Shaping a minibinder against a nucleoside 2-deoxyribosyltransferase

A tryptophan, with a phenylalanine beside it, marked the binding site on the nucleoside 2-deoxyribosyltransferase of an unclassified Candidatus Saccharibacteria. The site also took in a largely nonpolar helical face and a rim of charged residues. All structures and binding effects described here came from computation, and none was measured.

Target sequence: MKVIYLAGKNLDRANRVAKTLEDSGYSIPCNWYYNYKDDETNFGPEDEVQAVRSADVLVYLWESDQESARYEVGMAIALGKPVVVVHDNPKWFLQLPNVRAVSRDEDIIKALSEVG

Starting minibinder, 84 residues: LLERFFELATSDDFLESKEEIRDVFLEALREAPPDDEFLARIIGAILGFPILRDDLEAKGDPEAIEEAKERFRRRYEAIVAASQ

Predicted starting complex, target first:
Amino acid sequence: MKVIYLAGKNLDRANRVAKTLEDSGYSIPCNWYYNYKDDETNFGPEDEVQAVRSADVLVYLWESDQESARYEVGMAIALGKPVVVVHDNPKWFLQLPNVRAVSRDEDIIKALSEVG
Amino acid sequence: LLERFFELATSDDFLESKEEIRDVFLEALREAPPDDEFLARIIGAILGFPILRDDLEAKGDPEAIEEAKERFRRRYEAIVAASQ
Repeated sequence: MKVIYLAGKNLDRANRVAKTLEDSGYSIPCNWYYNYKDDETNFGPEDEVQAVRSADVLVYLWESDQESARYEVGMAIALGKPVVVVHDNPKWFLQLPNVRAVSRDEDIIKALSEVG
Repeated sequence: LLERFFELATSDDFLESKEEIRDVFLEALREAPPDDEFLARIIGAILGFPILRDDLEAKGDPEAIEEAKERFRRRYEAIVAASQ
């Protein structure tokens, strides 16, 4: 069973994608997008690195106006983790060999089956 | 190599330096073992900034770029402090 780190910003999008992934049998231990009222153990940098290190793959829900998720992607790349990004026109660091791009959120599961 | 990466990523020459920024990052990864947790935290925290800046450059918002540089510096400092 593969463990996923889900990186993103939009809570509704993250919850929809996370449910689809969990229904397909993936595990997403860091559920930052779920019920925000359960408080407050915000991830610090140590927690982020540990969560990404523990994951088998990072799923990156790219948006043009986001910041935290870009740092989490950087951690995954630095730690040698595969990345599946949802992006229509990936550039530069998103063209590295360990990054696989898909165009739509519904394409994530197929891409995950192809990642080692 | 990390000092050069930081300098290029925050410089006024960013757009002209994009290929060098990537090359310096990849060289730093080759020199840093993946199991060095402190270095992996620093490299990971640093790589996210040029990705962010590239998007801000496309929007053409120089004030947003300067604010992002300040947040990046504080993020780097927080990671270093938490590691030691």

The binder's second helix lay against target W92 and F93, its third ran along the target helix bearing R70 through L79, and its fourth reached target Y71 and P45. Each variant was built on the running best, initially this design, and compared with it.

The first variant was L26H+K59F. Binder L26, in helix 2, had rested on target L96, and K59, in helix 3, had hydrogen-bonded to the backbone of target S64. Predicted binding was much weaker. The binder could not be placed reliably. Histidine may have suited a leucine neighbor poorly, and a phenylalanine side chain cannot donate lysine's hydrogen bond, but the effects were not separable.

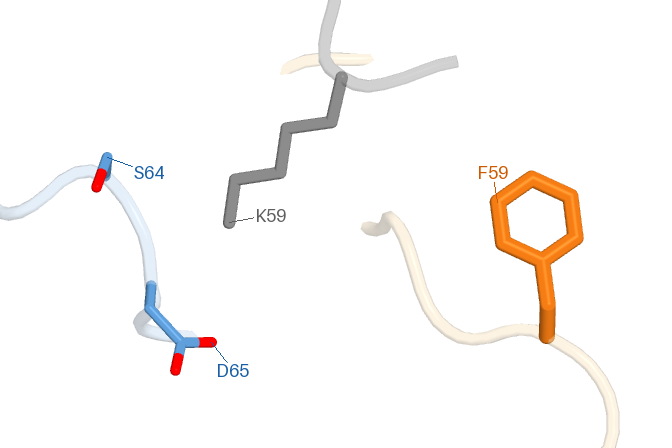
K59F overlaid on the earlier design's pose, with the old side chain gray, the new one orange, and target S64 and D65 blue. In every panel, a dashed line is a polar contact in that particular model; the text goes by what most predictions agree on, which may be fewer bonds.

F72N replaced a helix 4 phenylalanine that had leaned against target Y71. This variant was a far poorer predicted binder, with no dependable binding geometry. A small polar amide probably could not stand in for the packing of one aromatic ring on another.

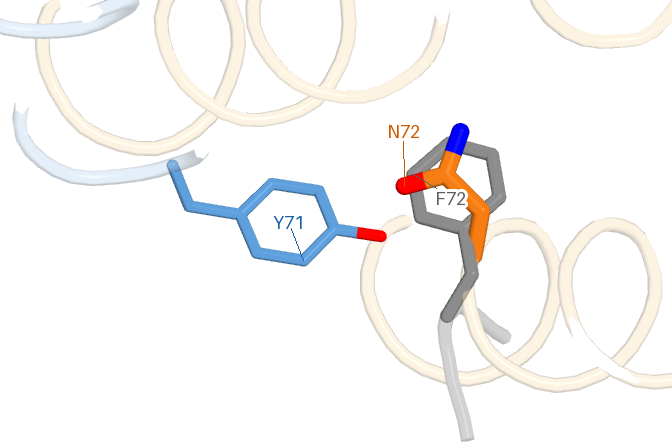
F72N beside target Y71.

In F5Y+I79H, the old helix 1 phenylalanine had only grazed target F93, while the helix 4 isoleucine had sat against target P45. The pair was predicted to destabilize the complex. Its pose was uncertain. Both substitutions added polarity to nonpolar positions, and either could have been responsible.

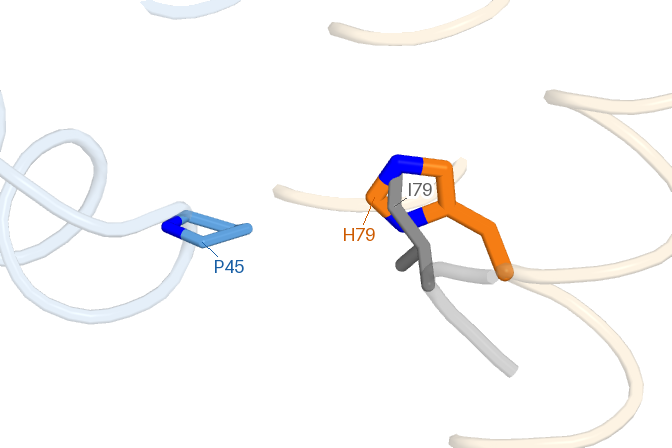
I79H beside target P45.

F72V changed the binder's ring next to target Y71 into a small branched side chain. It was predicted to bind worse. Valine scarcely reached the tyrosine, and binder F49 lost its own contact with that ring, although binder D55 gained a hydrogen bond to target W62. Since valine cost less than asparagine, both nonpolar character and size seemed to matter here.

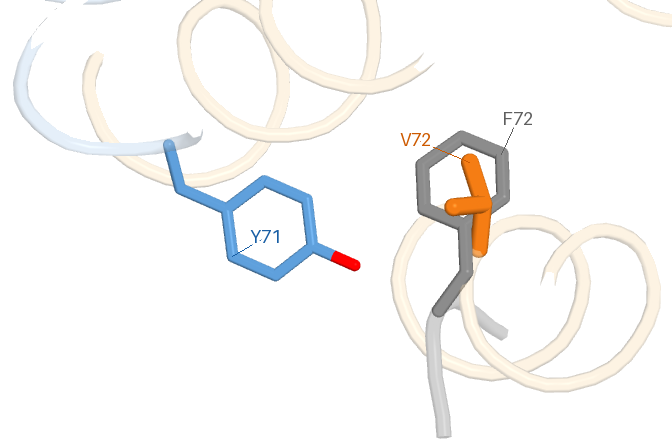
F72V beside target Y71.

A40V enlarged a helix 3 alanine that had touched target L79. The substitution was computed to be favorable, and this variant became the running best. Valine met both V49 and L79 of the target, suggesting that its extra methyl groups filled a nonpolar gap. Contacts shifted elsewhere too: binder R22 gained a hydrogen bond to the backbone of target Q95, while the backbone of binder K18 lost its bond to target W92.

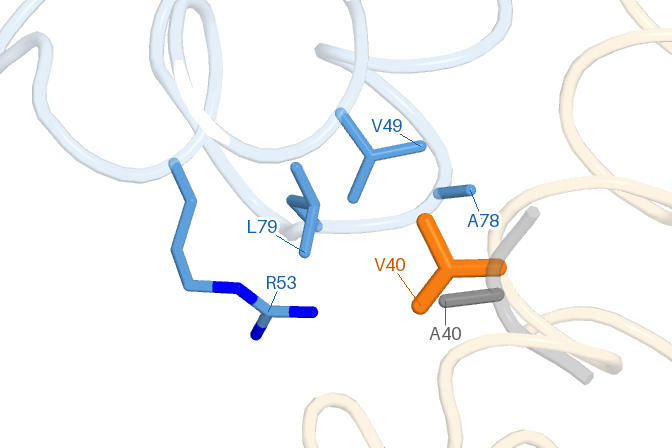
A40V among target V49, R53, A78 and L79.

D54E lengthened an acidic side chain in helix 3 that, in the running best, lay against target K91. Predicted binding was stronger, and the substitution was kept. Glutamate touched target K91, W92 and F93 and hydrogen-bonded to the backbone of W92 and F93, while binder K18 regained its backbone bond to W92. The extra methylene probably brought the same charge within reach of backbone amides that aspartate had missed.

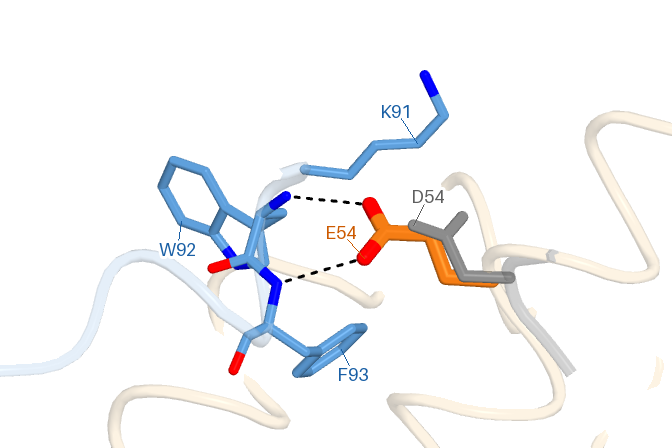
D54E with target K91, W92 and F93.

R22A+K59L replaced two basic residues. Binder R22, in helix 2, had hydrogen-bonded to the backbone of target W92 and Q95 while lying across W92, F93 and L96. Binder K59 had bonded to target S64 and formed a salt bridge with D65. The variant was predicted to bind far worse, and no trustworthy pose emerged. Neither new side chain could make those polar interactions, a likely cause, though the share of each was unknown.

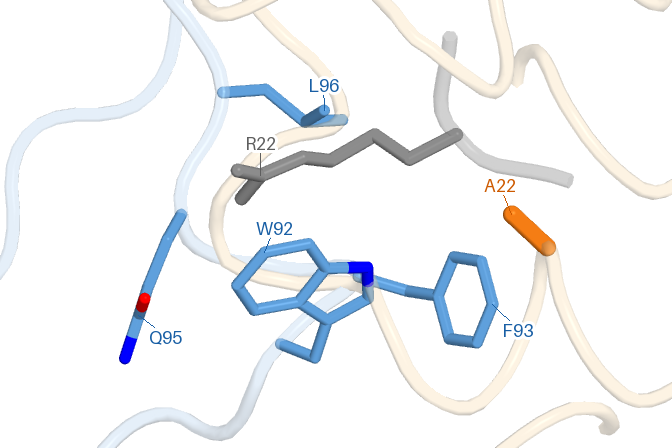
R22A overlaid on the earlier design's pose, with target W92, F93, Q95 and L96.

K69A shortened a helix 4 lysine that had made no lasting contact with the target. It was computed to be unfavorable. Alanine made none either, so the interface contacts did not explain the result.

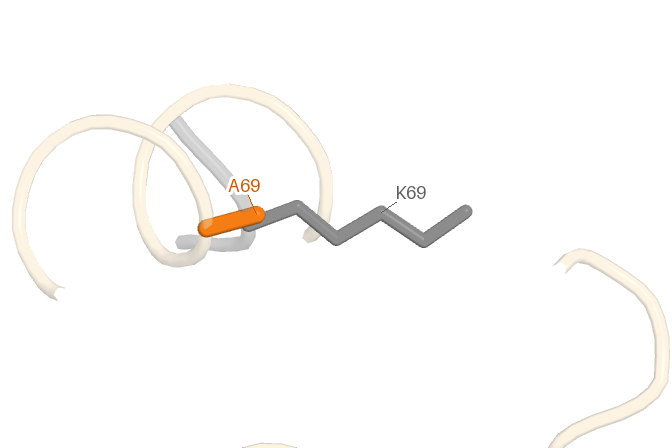
K69A, with no target residue near enough to be drawn.

F25V+P34R altered a helix 2 phenylalanine lying on target F93 and L96, and a loop proline whose backbone hydrogen-bonded to target R53. This was a better predicted binder, and both substitutions were carried forward. Binder R34 kept the backbone bond and added packing against target L79, whereas V25 had no persistent target contact. Arginine's long aliphatic stem may have helped cover the leucine, but neither substitution was tested alone.

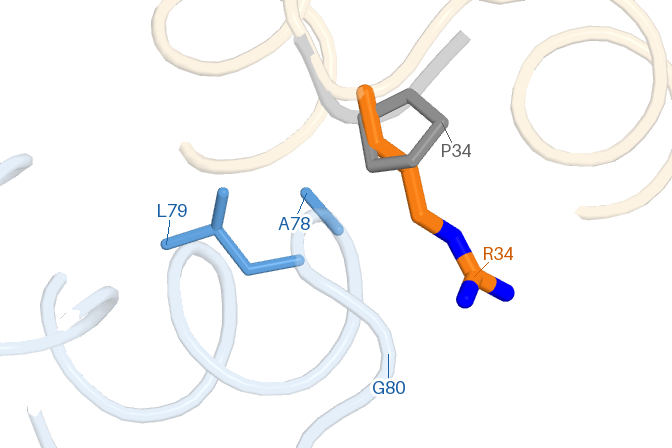
P34R near target A78, L79 and G80.

Next came K18L+A58D. Binder K18, in helix 2, had lain along target W92 and F93, its backbone hydrogen-bonded to W92, and A58, in helix 3, had just brushed target K91. Predicted binding was weaker. Leucine still touched both rings but lacked the backbone bond, while binder D58 formed a salt bridge with target K91. A new charge pair thus did not guarantee a net gain.

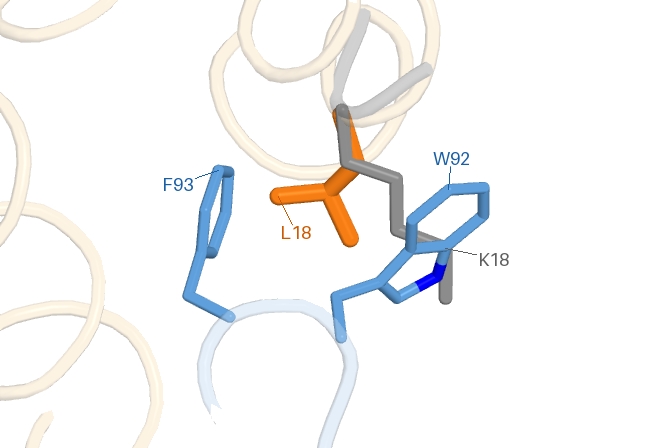
K18L with target W92 and F93.

E37P+F38T changed neighbors at the start of helix 3. Binder E37 had touched target V49 and sat close to target D47, while F38 had no regular partner on the target. The pair was predicted to stabilize the complex and joined the running best. Proline only skimmed V49, and threonine made no consistent contact. Relief of repulsion between the acids was a plausible reason, and proline often suits a helix's first turn, but the credit could not be divided.

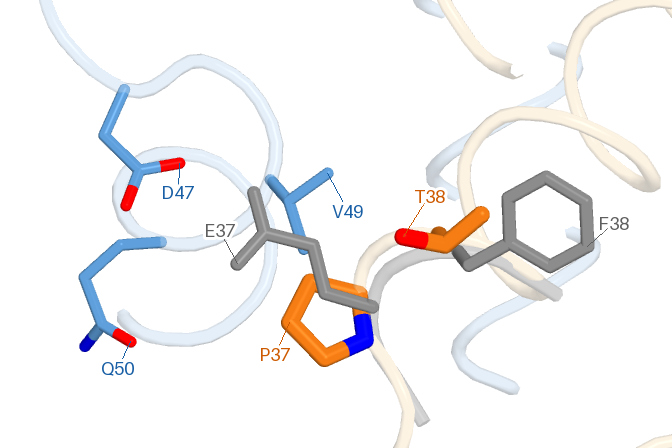
E37P+F38T near target D47, V49 and Q50.

K18L was then made alone, replacing the lysine that still lay along target W92 and F93. The result was a much poorer predicted binder. Leucine again kept the ring contacts without the backbone bond. In addition, binder F14 and E54 stopped packing against target F93, and binder R22 lost its bond to the W92 backbone. Lysine apparently helped seat this whole cluster in a way that a more hydrophobic residue did not.

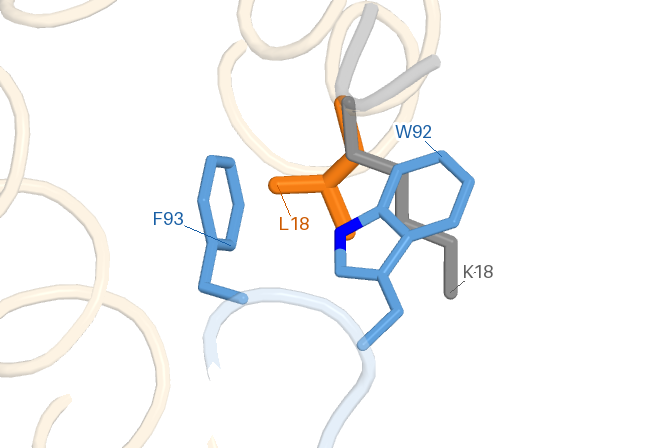
K18L beside target W92 and F93.

R41M exchanged a helix 3 arginine that had formed a salt bridge with target D47 and rested on V49. The variant was predicted to bind worse. Methionine preserved the nonpolar contact but not the salt bridge, which pointed to the value of the charge pair.

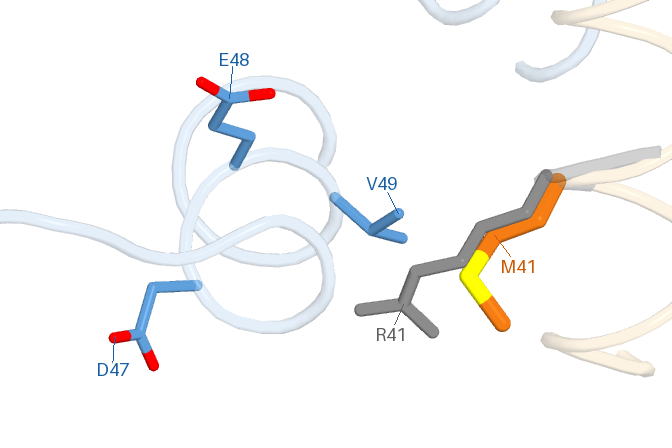
R41M with target D47, E48 and V49.

E19W+L47Y introduced two aromatic residues. Binder E19, in helix 2, had touched target W92, and L47, in helix 3, had nestled against target G74, I77 and A78. Together they were computed to be unfavorable. Tryptophan stayed on W92. Tyrosine kept I77 but traded G74 and A78 for target F93 and L96, bonding to the F93 backbone, while binder I51 lost contact with F93. The ring may have been too large for leucine's niche, though tryptophan could also have contributed.

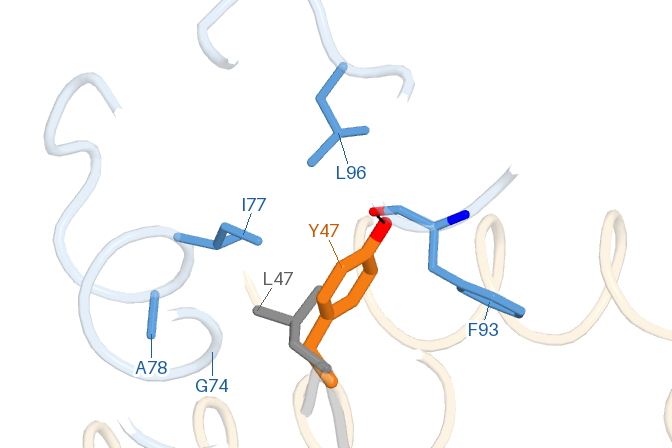
L47Y among target G74, I77, A78, F93 and L96.

I21L swapped a helix 2 isoleucine, in contact with target F93, for its isomer. Predicted binding was far weaker. Leucine still reached F93, but binder F14 and K18 no longer did, and binder R22 lost its bond to the backbone of target W92. Moving a branch point was seemingly enough to disturb the fit around the rings.

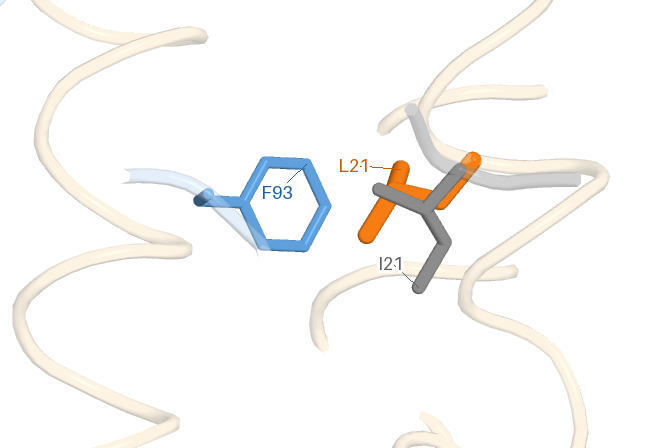
I21L beside target F93.

K18E+R41K changed the binder lysine on target W92 and F93 and the arginine paired with target D47. The combination was predicted to destabilize the complex greatly. Binder E18 kept only its packing against W92. Binder K41 touched target P45 and V49 and bonded to the P45 backbone, but made no salt bridge. Either loss could have mattered, in keeping with the earlier variants at both positions.

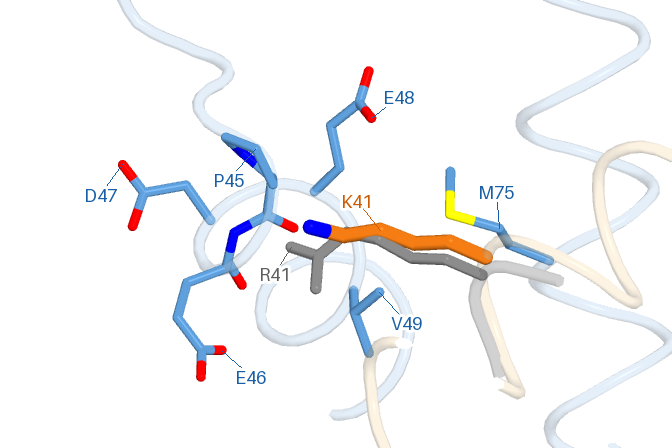
R41K with target P45, E46, D47, E48, V49 and M75.

The best design overall was A40V+D54E+F25V+P34R+E37P+F38T. It was a far better predicted binder than the starting design, and its interface was modelled with confidence.

Final sequence: LLERFFELATSDDFLESKEEIRDVVLEALREAPRDDPTLVRIIGAILGFPILREDLEAKGDPEAIEEAKERFRRRYEAIVAASQ

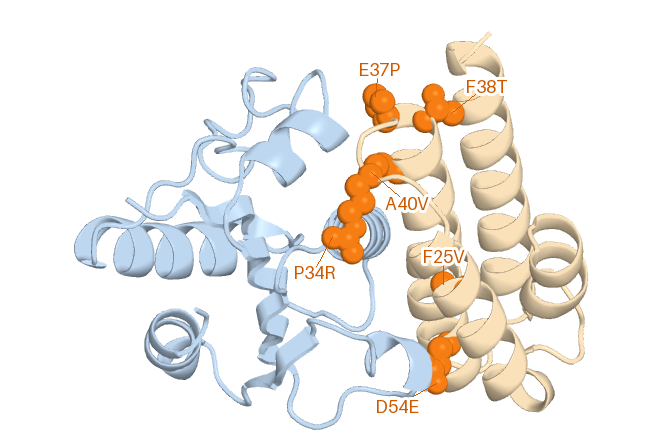
The whole final complex, with the target pale blue, the binder pale orange, and side chains that differ from the start as orange spheres.

The predictions favored a binder fitted closely around target W92 and F93, with lysine at binder position 18, isoleucine at 21, and arginine at 22 and glutamate at 54 reaching the target backbone. On the nonpolar surface they favored valine at 40 between target V49 and L79, and a large aromatic side chain at 72 against target Y71. Near target D47 they favored arginine at 41. Leucine at 47, lysine at 59, arginine at 34 and the absence of an acid at 37 also went with stronger predicted binding, though, as with position 22, the evidence came only from paired substitutions. The changes to avoid, by these predictions, were a small or polar residue at 72, loss of the salt bridge at 41, alanine at 69, and substitutions at 18 or 21, even conservative ones, that loosened the cluster around the target's tryptophan and phenylalanine.